A histidine sits on a helix at the heart of this site, with an aspartate one turn before it and an arginine one turn after. It belongs to the target, a MerR family DNA-binding transcriptional regulator from Cyanophyceae, or possibly one domain of it.

Target sequence: MSDSNLLAIGEVATALSRSIDTIRRWDRQGWLKPSVRQWDGTRLYRADYVAHFKRLLAQGAAPKEALEQIYAQYHTQPEKITAEAS

Starting nanobody (VHH): QVQLVQSGGGLVQAGGSLRLSCAASVRTFIPDLMGWYRQAPGKQRELVADIASGGLTFYADSGKGRFTISRDNAKNTVYLQMNRLKPEDTAVYYCHAFSIFNDDGDAWGQGTQVTVSS

Backbone model:
């Protein structure tokens, strides 16, 4: 990914000071979804999204609220970023 | 100890433009987010815009469509281009830096006055 680092779920959990199970739950609830899902199910998160998400949480937003604000900036949901040729 | 050095504020007529700059003093540290907040008299400090190190932007509604944020990671500098300025944009603008893995990554600039006259 040319301009963004991807974080594994453990790195996201560390960044947000949450358990990995919490990050999995947020994925299931649609609050913080991985940007890329590999063929083996591995969740990868764009570091830029995690940074904005953490900032919103630090400022008091609930997780669903934070996702809604990020989503409003782009009018899209996170999706796979893997190249079409892979 | 990260210090943020701001430049660019001042007095401008309504409809005019200003460009704010903010440079981090430590080149070995690249903040995950950099951006601006503003505070008008009697109001709370509010986000204007910020930008992640990979280029992903976030804009508050107040300046959306008129303001553009960008960053140069090689210079650890963030820029805010403000166009079609309105008197309501009058405030002290504060540069902000934030890091997701560093407990001491949160930093604020000294503030710069932007005054938009009618």
């Amino acid at each position: 990914m040319s301009d963004s680092n991807l974080l594994a779920i453990g790195e996201v959990a560390t960044a947000l000071s949450r358990s990995i199970d919490t990050i999995r739950r947020w994925d299931r609830q649609g609050w913080l979804k991985p940007s890329v899902r590999q063929w083996d199910g591995t969740r990868l998160y764009r570091a830029d999204y995690v940074a904005h998400f953490k900032r919103l949480l630090a400022q008091g937003a609930a997780p669903k609220e934070a996702l809604e604000q990020i989503y409003a900036q782009y009018h899209t949901q996170p999706e796979k970023i893997t190249a079409e040729a892979s | 100890q990260v210090q943020l050095v701001q430049s660019g504020g001042g007095l401008v007529q309504a409809g005019g433009s200003l460009r704010l700059s903010c440079a981090a003093s430590v080149r070995t540290f690249i903040p995950d987010l950099m951006g601006w907040y503003r505070q008008a008299p009697g109001k709370q400090r509010e986000l204007v815009a910020d930008i992640a190190s990979g280029g992903l932007t976030f804009y508050a509604d107040s300046g959306k469509g008129r303001f553009t944020i960008s960053r140069d990671n090689a210079k650890n500098t963030v820029y805010l281009q403000m166009n079609r300025l309105k008197p309501e944009d009058t405030a002290v603008y504060y540069c902000h830096a934030f890091s997701i893995f560093n407990d001491d990554g949160d930093a604020w600039g000294q503030g710069t006055q932007v005054t938009v006259s009618s």

All structures and binding outcomes here are computed predictions, not measurements. Numbering runs sequentially along each chain, without an antibody scheme.

The binder's CDR2 lies against the target's D48, H52 and R55 and reaches Q73 and Y74, while CDR3 covers the target's K54 and a patch around A15. Each round makes substitutions in the template, the best design so far, and is compared with it.

Q: The binder's G54, in CDR2, hydrogen-bonds through its backbone to the target's D48. Is G54→V predicted to retain, exceed or fall short of the template's binding?

A: It falls far short, and no reliable complex emerges. A branched side chain may crowd the target or disfavor a backbone turn that glycine adopts easily.

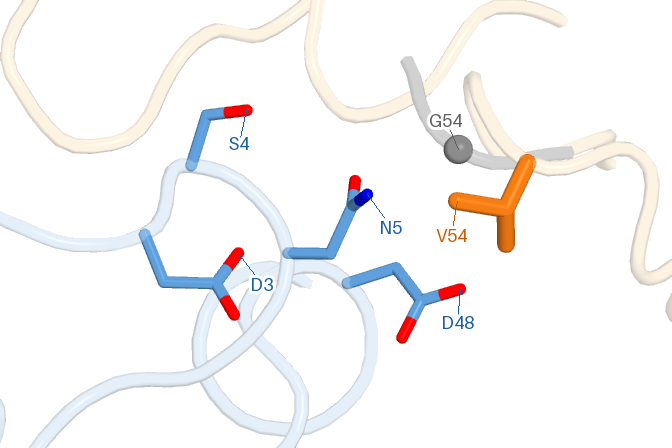
G54→V near the target's N5 and D48, with the old residue in gray, the new one in orange and target residues in blue. Each close-up shows one of several predicted models, with close polar atoms joined by dashes; the description keeps to bonds found in a majority of the models.

Q: The backbone of the binder's T57, in CDR2, hydrogen-bonds to the target's Y74. What does T57→M do to predicted affinity?

A: It leaves it about the same, and the template stays. Methionine only grazes the target's H52, Q73 and Y74, suggesting that this side chain contributes little here.

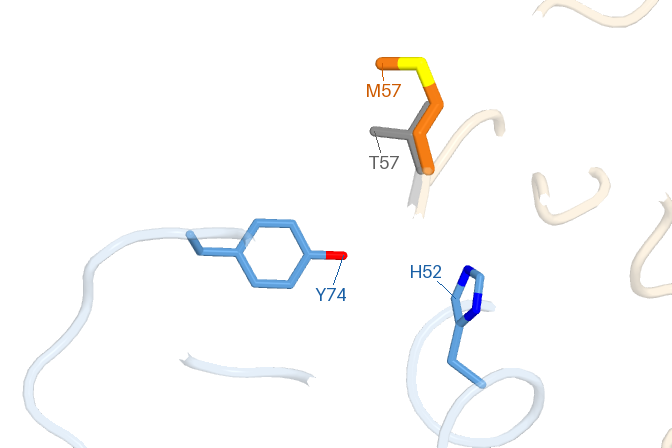
T57→M with the target's H52 and Y74.

Q: In CDR2, the binder's D50 hydrogen-bonds to the target's H52 and forms a salt bridge with R55. The binder's L56 rests against the target's D48, Y49, H52 and Y74, with backbone bonds to D48 and H52. What affinity change is expected from D50→Y with L56→Y?

A: A large decrease, with no dependable binding geometry. Removing the charge partner of the target's R55 and forcing large rings into the center could both hurt, but their effects cannot be separated.

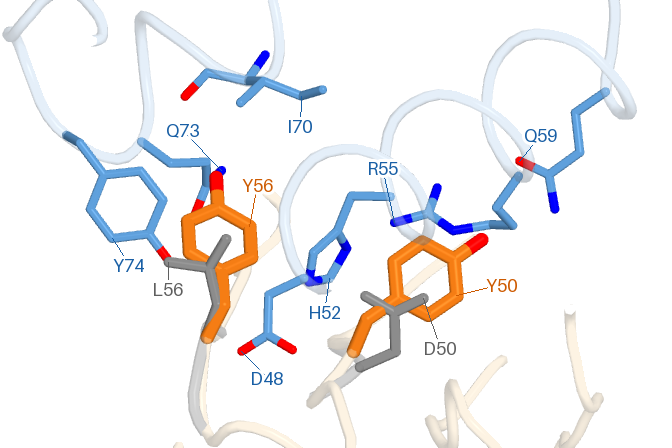
D50→Y and L56→Y, laid onto the template's pose, with the target's D48, H52, R55 and Y74.

Q: The binder's G54 offers its backbone to the target's D48. In short, what is the expected effect of G54→D?

A: It is expected to diminish binding sharply, and the placement becomes uncertain. Aspartate could repel the target's D48, but uncharged valine fares badly too, so limited room or backbone strain is the more general inference.

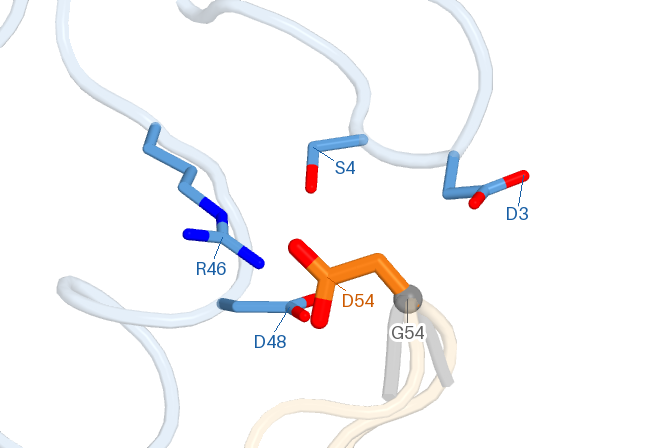
G54→D, laid onto the template's pose, near the target's R46 and D48.

Q: Along with G54's bond to the target's D48, the binder has I100 in CDR3, which touches the target's A51 and K54 and makes a backbone bond to the latter. Does G54→R with I100→T help or harm predicted binding?

A: It harms it greatly, leaving no trustworthy arrangement. Even a charge complementary to the target's D48 brings no rescue, consistent with a need for glycine, although the smaller, more polar threonine may share the blame.

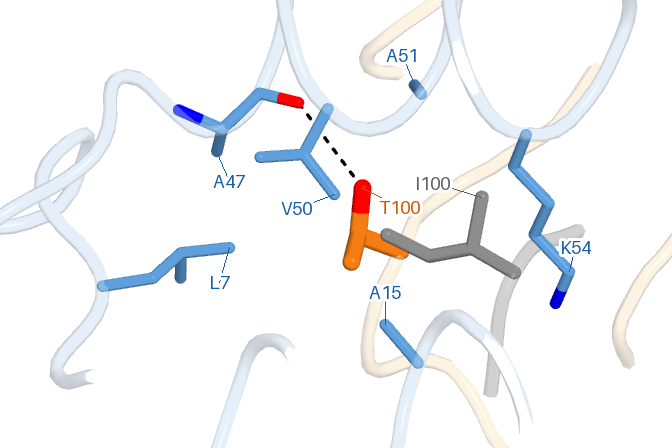
I100→T among the target's A15, V50, A51 and K54.

Q: The binder's D50 pairs with the target's H52 and R55, and its CDR3 residue F101 lies against the target's L7, E11 and A15. Is D50→N with F101→Y predicted to retain, exceed or fall short of the template's binding?

A: It falls far short, without a convincing complex. Both changes preserve shape fairly well, but asparagine cannot form the salt bridge, and tyrosine brings a hydroxyl to a partly nonpolar patch. Either could be responsible.

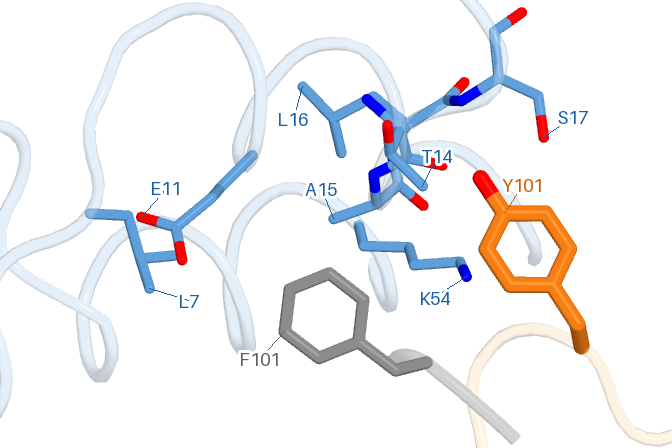
F101→Y, laid onto the template's pose, with the target's L7, E11, T14 and A15.

Q: The binder's F98, in CDR3, leans on the target's K54 and R55. What does F98→N do to predicted affinity?

A: It reduces it greatly, and the chains find no reliable fit. An aromatic face suits the long stems and positive ends of lysine and arginine, and a small amide probably cannot replace it.

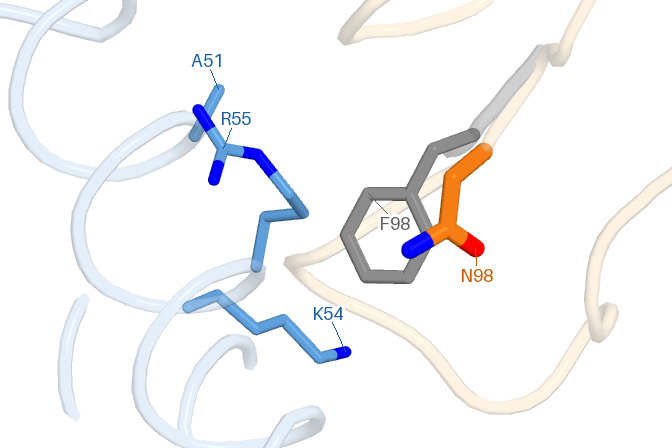
F98→N, laid onto the template's pose, with the target's A51, K54 and R55.

Q: The binder's S53, in CDR2, just brushes the target's D48, while its I100 meets the target's A51 and K54. What affinity change is expected from S53→R with I100→L?

A: An increase, and this becomes the template. Leucine keeps the earlier contacts, including the backbone bond, and also reaches the target's A15 and V50, while arginine still only brushes D48. Better filling of a nonpolar hollow is plausible, though neither substitution is tested alone.

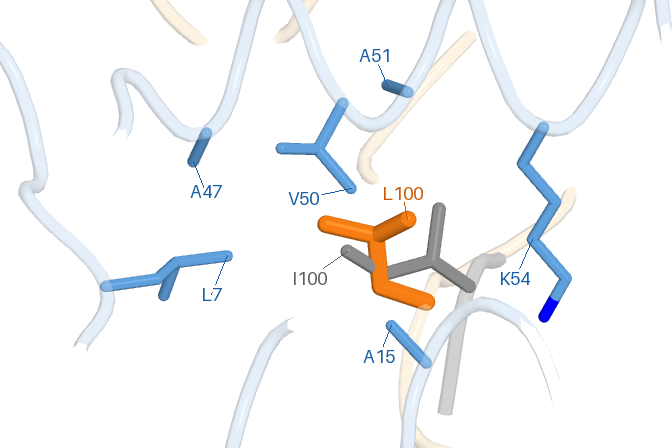
I100→L among the target's A15, V50, A51 and K54.

Q: The binder's G55, in CDR2, makes a backbone hydrogen bond to the target's D48. In short, what is the expected effect of G55→P?

A: It is expected to diminish binding. Proline has no lasting contact with the target, although the binder's F98 gains the target's A58 and its S99 gains a backbone bond to K54. Proline lacks an amide hydrogen and restricts the backbone, which may distort this turn.

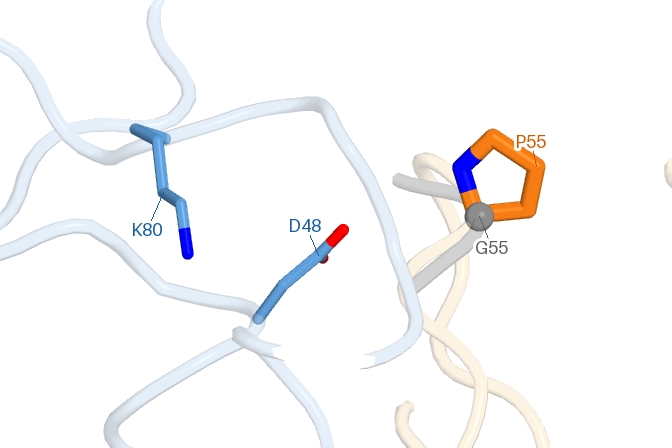
G55→P with the target's D48 and K80.

Q: In the current template, the backbone of the binder's T57 bonds to the target's Q77. Does T57→A help or harm predicted binding?

A: Neither, really, so threonine stays. Alanine keeps the same bond, as befits a contact that needs no particular side chain.

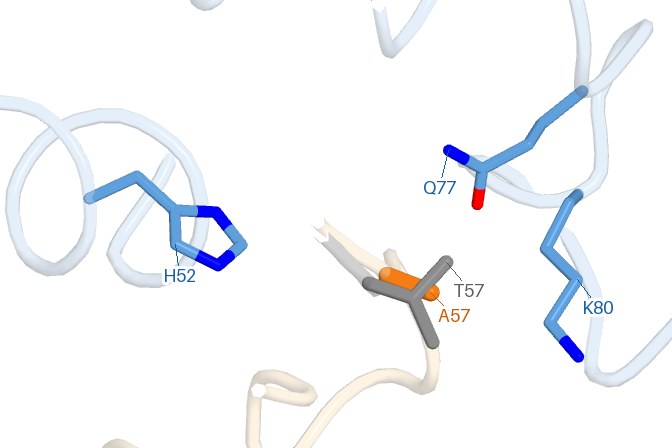
T57→A near the target's H52, Q77 and K80.

Q: The binder's T57 has that backbone bond to the target's Q77, and its G105, in CDR3, makes no consistent target contact. Is T57→M with G105→L predicted to retain, exceed or fall short of the template's binding?

A: It exceeds it, and both substitutions enter the template. Methionine's backbone bonds to the target's Y74, and the binder's framework L47 now meets the target's R55. The new leucine stays out of contact. Methionine alone made little difference on the earlier template, so an indirect effect of leucine or of the combination is possible, but the contacts do not settle it.

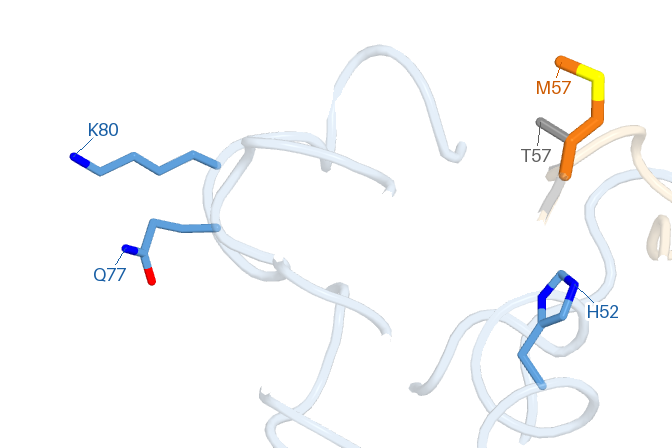
T57→M near the target's H52, Q77 and K80.

Q: The binder's M57 bonds through its backbone to the target's Y74, and its S99, in CDR3, grazes the target's K54. What does M57→A with S99→D do to predicted affinity?

A: It reduces it. Alanine keeps the backbone bond, and aspartate only grazes the lysine, forming no salt bridge. These nearly unchanged contacts do not explain the drop.

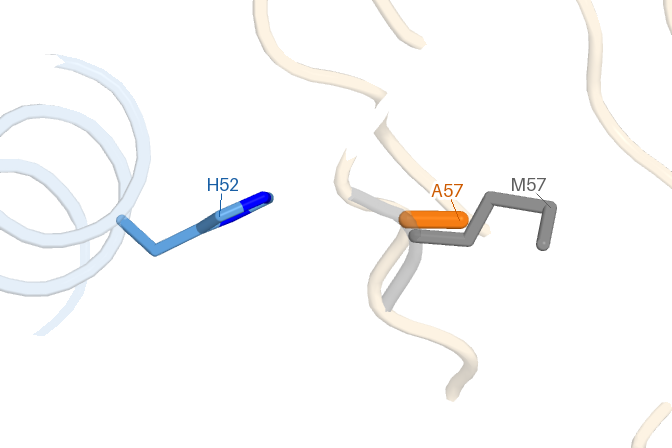
M57→A with the target's H52.

Q: The binder's R53 lightly touches the target's N5 and D48, and its M57 has the backbone bond to the target's Y74. What affinity change is expected from R53→S with M57→T?

A: A decrease. Serine brushes the target's D48, threonine bonds to Q77 through backbone and side chain, and the binder's L47 loses the target's R55. At least one of the replaced residues seems useful in this template, despite their modest direct contacts.

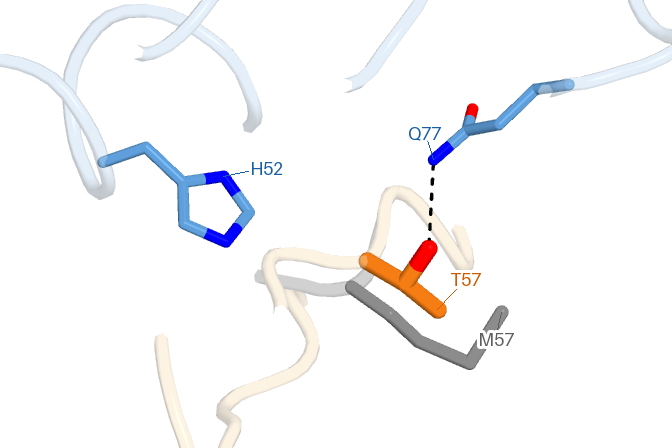
M57→T with the target's H52 and Q77.

Q: In CDR2, the binder's A52 sits against the target's D48, to which its G55 makes a backbone bond. In short, what is the expected effect of A52→Y with G55→E?

A: They are expected to diminish binding sharply. Tyrosine contacts the target's A47 and D48, and glutamate skims S2 and N5. The binder's G54, position 55 and L56 lose their backbone bonds to the target's D48, and a new salt bridge from the binder's D103 to the target's K54 does not compensate. Added bulk or negative charge may displace the turn.

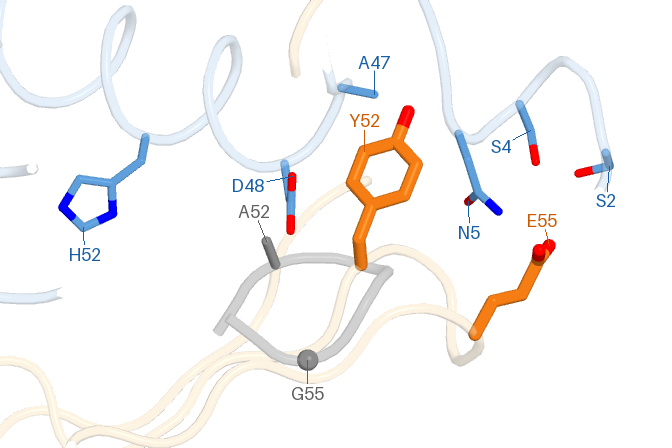
A52→Y and G55→E with the target's S2, N5, A47 and D48.

Q: The binder's F58, in CDR2, nestles among the target's H52, L56, Q69, I70 and Q73, while its F98 rests on the target's R55. Does F58→T with F98→W help or harm predicted binding?

A: It harms it greatly, and no credible complex forms. Threonine probably leaves a pocket between helices underfilled, and tryptophan may be too large for its place, but neither is isolated.

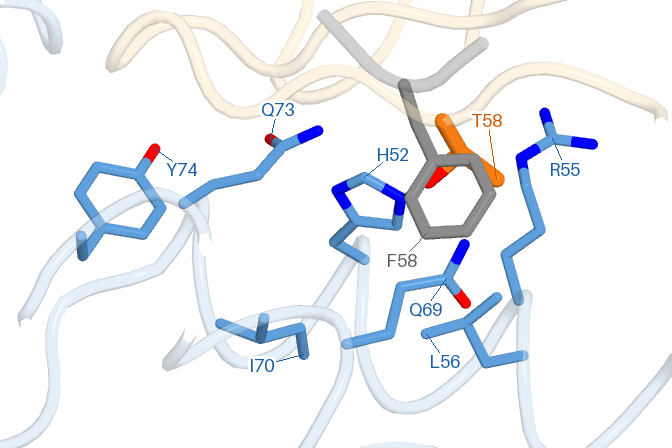
F58→T among the target's H52, L56, Q69, I70 and Q73.

Q: The binder's F58 occupies that same pocket, and its F101 covers the target's L7, E11, T14 and A15. Is F58→Y with F101→V predicted to retain, exceed or fall short of the template's binding?

A: It falls short. Tyrosine hydrogen-bonds to the target's Q69 and touches R55, L56 and Q73, but gives up H52 and I70. Valine makes no sustained contact, and the binder's L100 loses its backbone bond to the target's K54. The new hydrogen bond apparently cannot offset these losses.

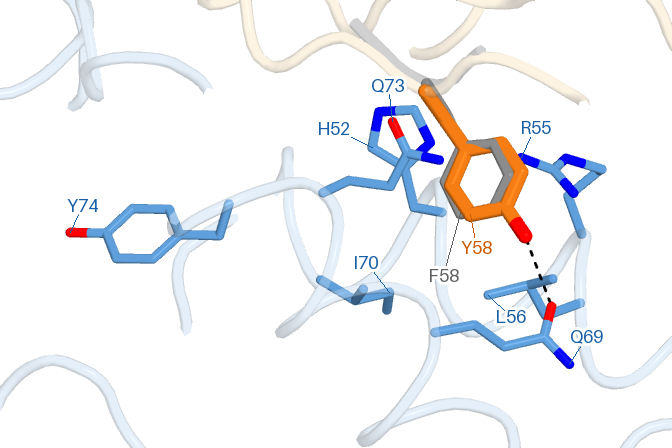
F58→Y with the target's H52, R55, L56, Q69 and I70.

Q: The binder's A52 rests its methyl group against the target's D48. What does A52→T do to predicted affinity?

A: It raises it, giving a new template. Threonine hydrogen-bonds to the target's D48 and lies against both D48 and H52, and the binder's L56 reaches the target's K80. The binder's G55 and L56 give up backbone bonds to the target's D48, and its L33 loses the target's A51. A compact side chain that supplies both a hydroxyl and close packing appears worth that trade.

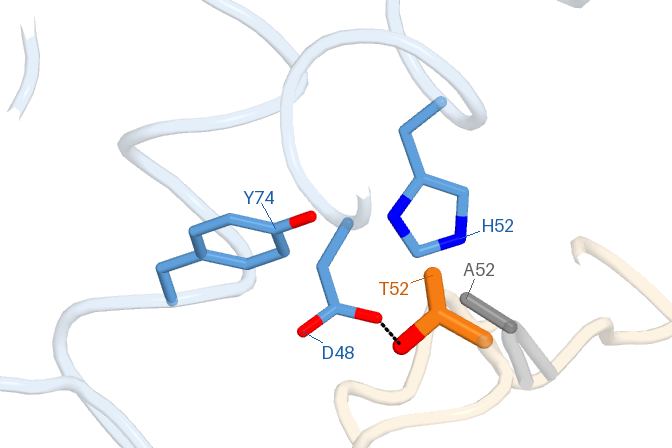
A52→T with the target's D48, H52 and Y74.

Q: The binder's L100 is surrounded by the target's A15, A47, V50, A51 and K54. What affinity change is expected from L100→R?

A: A large decrease, with no secure placement, so leucine stays. Arginine would bring a long, charged side chain into a mostly nonpolar hollow beside a lysine, probably a poor match in both shape and charge.

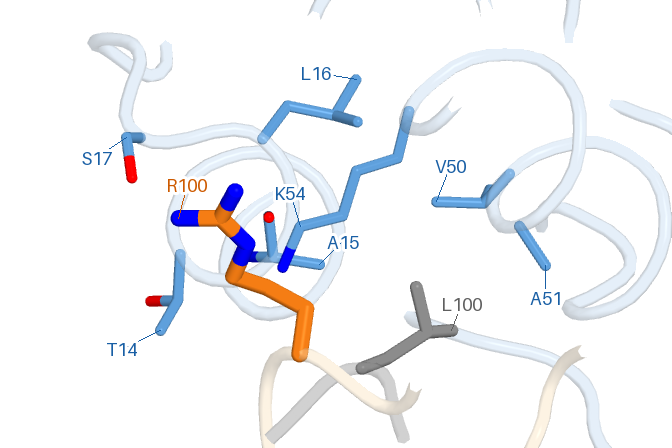
L100→R, laid onto the template's pose, with the target's A15, V50, A51 and K54.

The best design carries A52→T, S53→R, T57→M, I100→L and G105→L. It is predicted to bind far better than the starting nanobody, and its modelled interface is confident.

Final sequence: QVQLVQSGGGLVQAGGSLRLSCAASVRTFIPDLMGWYRQAPGKQRELVADITRGGLMFYADSGKGRFTISRDNAKNTVYLQMNRLKPEDTAVYYCHAFSLFNDDLDAWGQGTQVTVSS

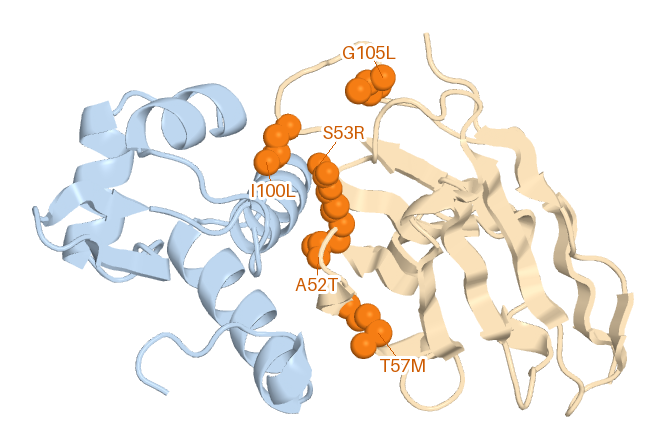
The final complex, with the target in pale blue, the binder in pale orange and the side chains that differ from the start as orange spheres.

Around the target's D48, the predictions favor a compact CDR2 turn, with a small hydrogen-bond donor, threonine, at binder position 52 and glycines at 54 and 55. The target's H52 and R55 appear to want the binder's acidic D50, with its L56 and F58 packed alongside, though these are only changed in paired substitutions. The binder's Y37 and Y59 add hydrogen bonds to the target's Q59 and Q73, respectively, and go untested.

In CDR3, the predictions favor phenylalanine at 98 against the target's K54 and R55, leucine at 100 in the hollow by the target's A15 and V50, and, less certainly, phenylalanine at 101 by the target's L7. The binder's R53, M57 and L105 accompany predicted gains without a clear individual role. The models argue against any side chain tried at binder position 54, proline at 55, a small polar residue at 98 and a positive charge at 100, and they suggest caution about removing the charge at 50 or adding large rings to CDR2.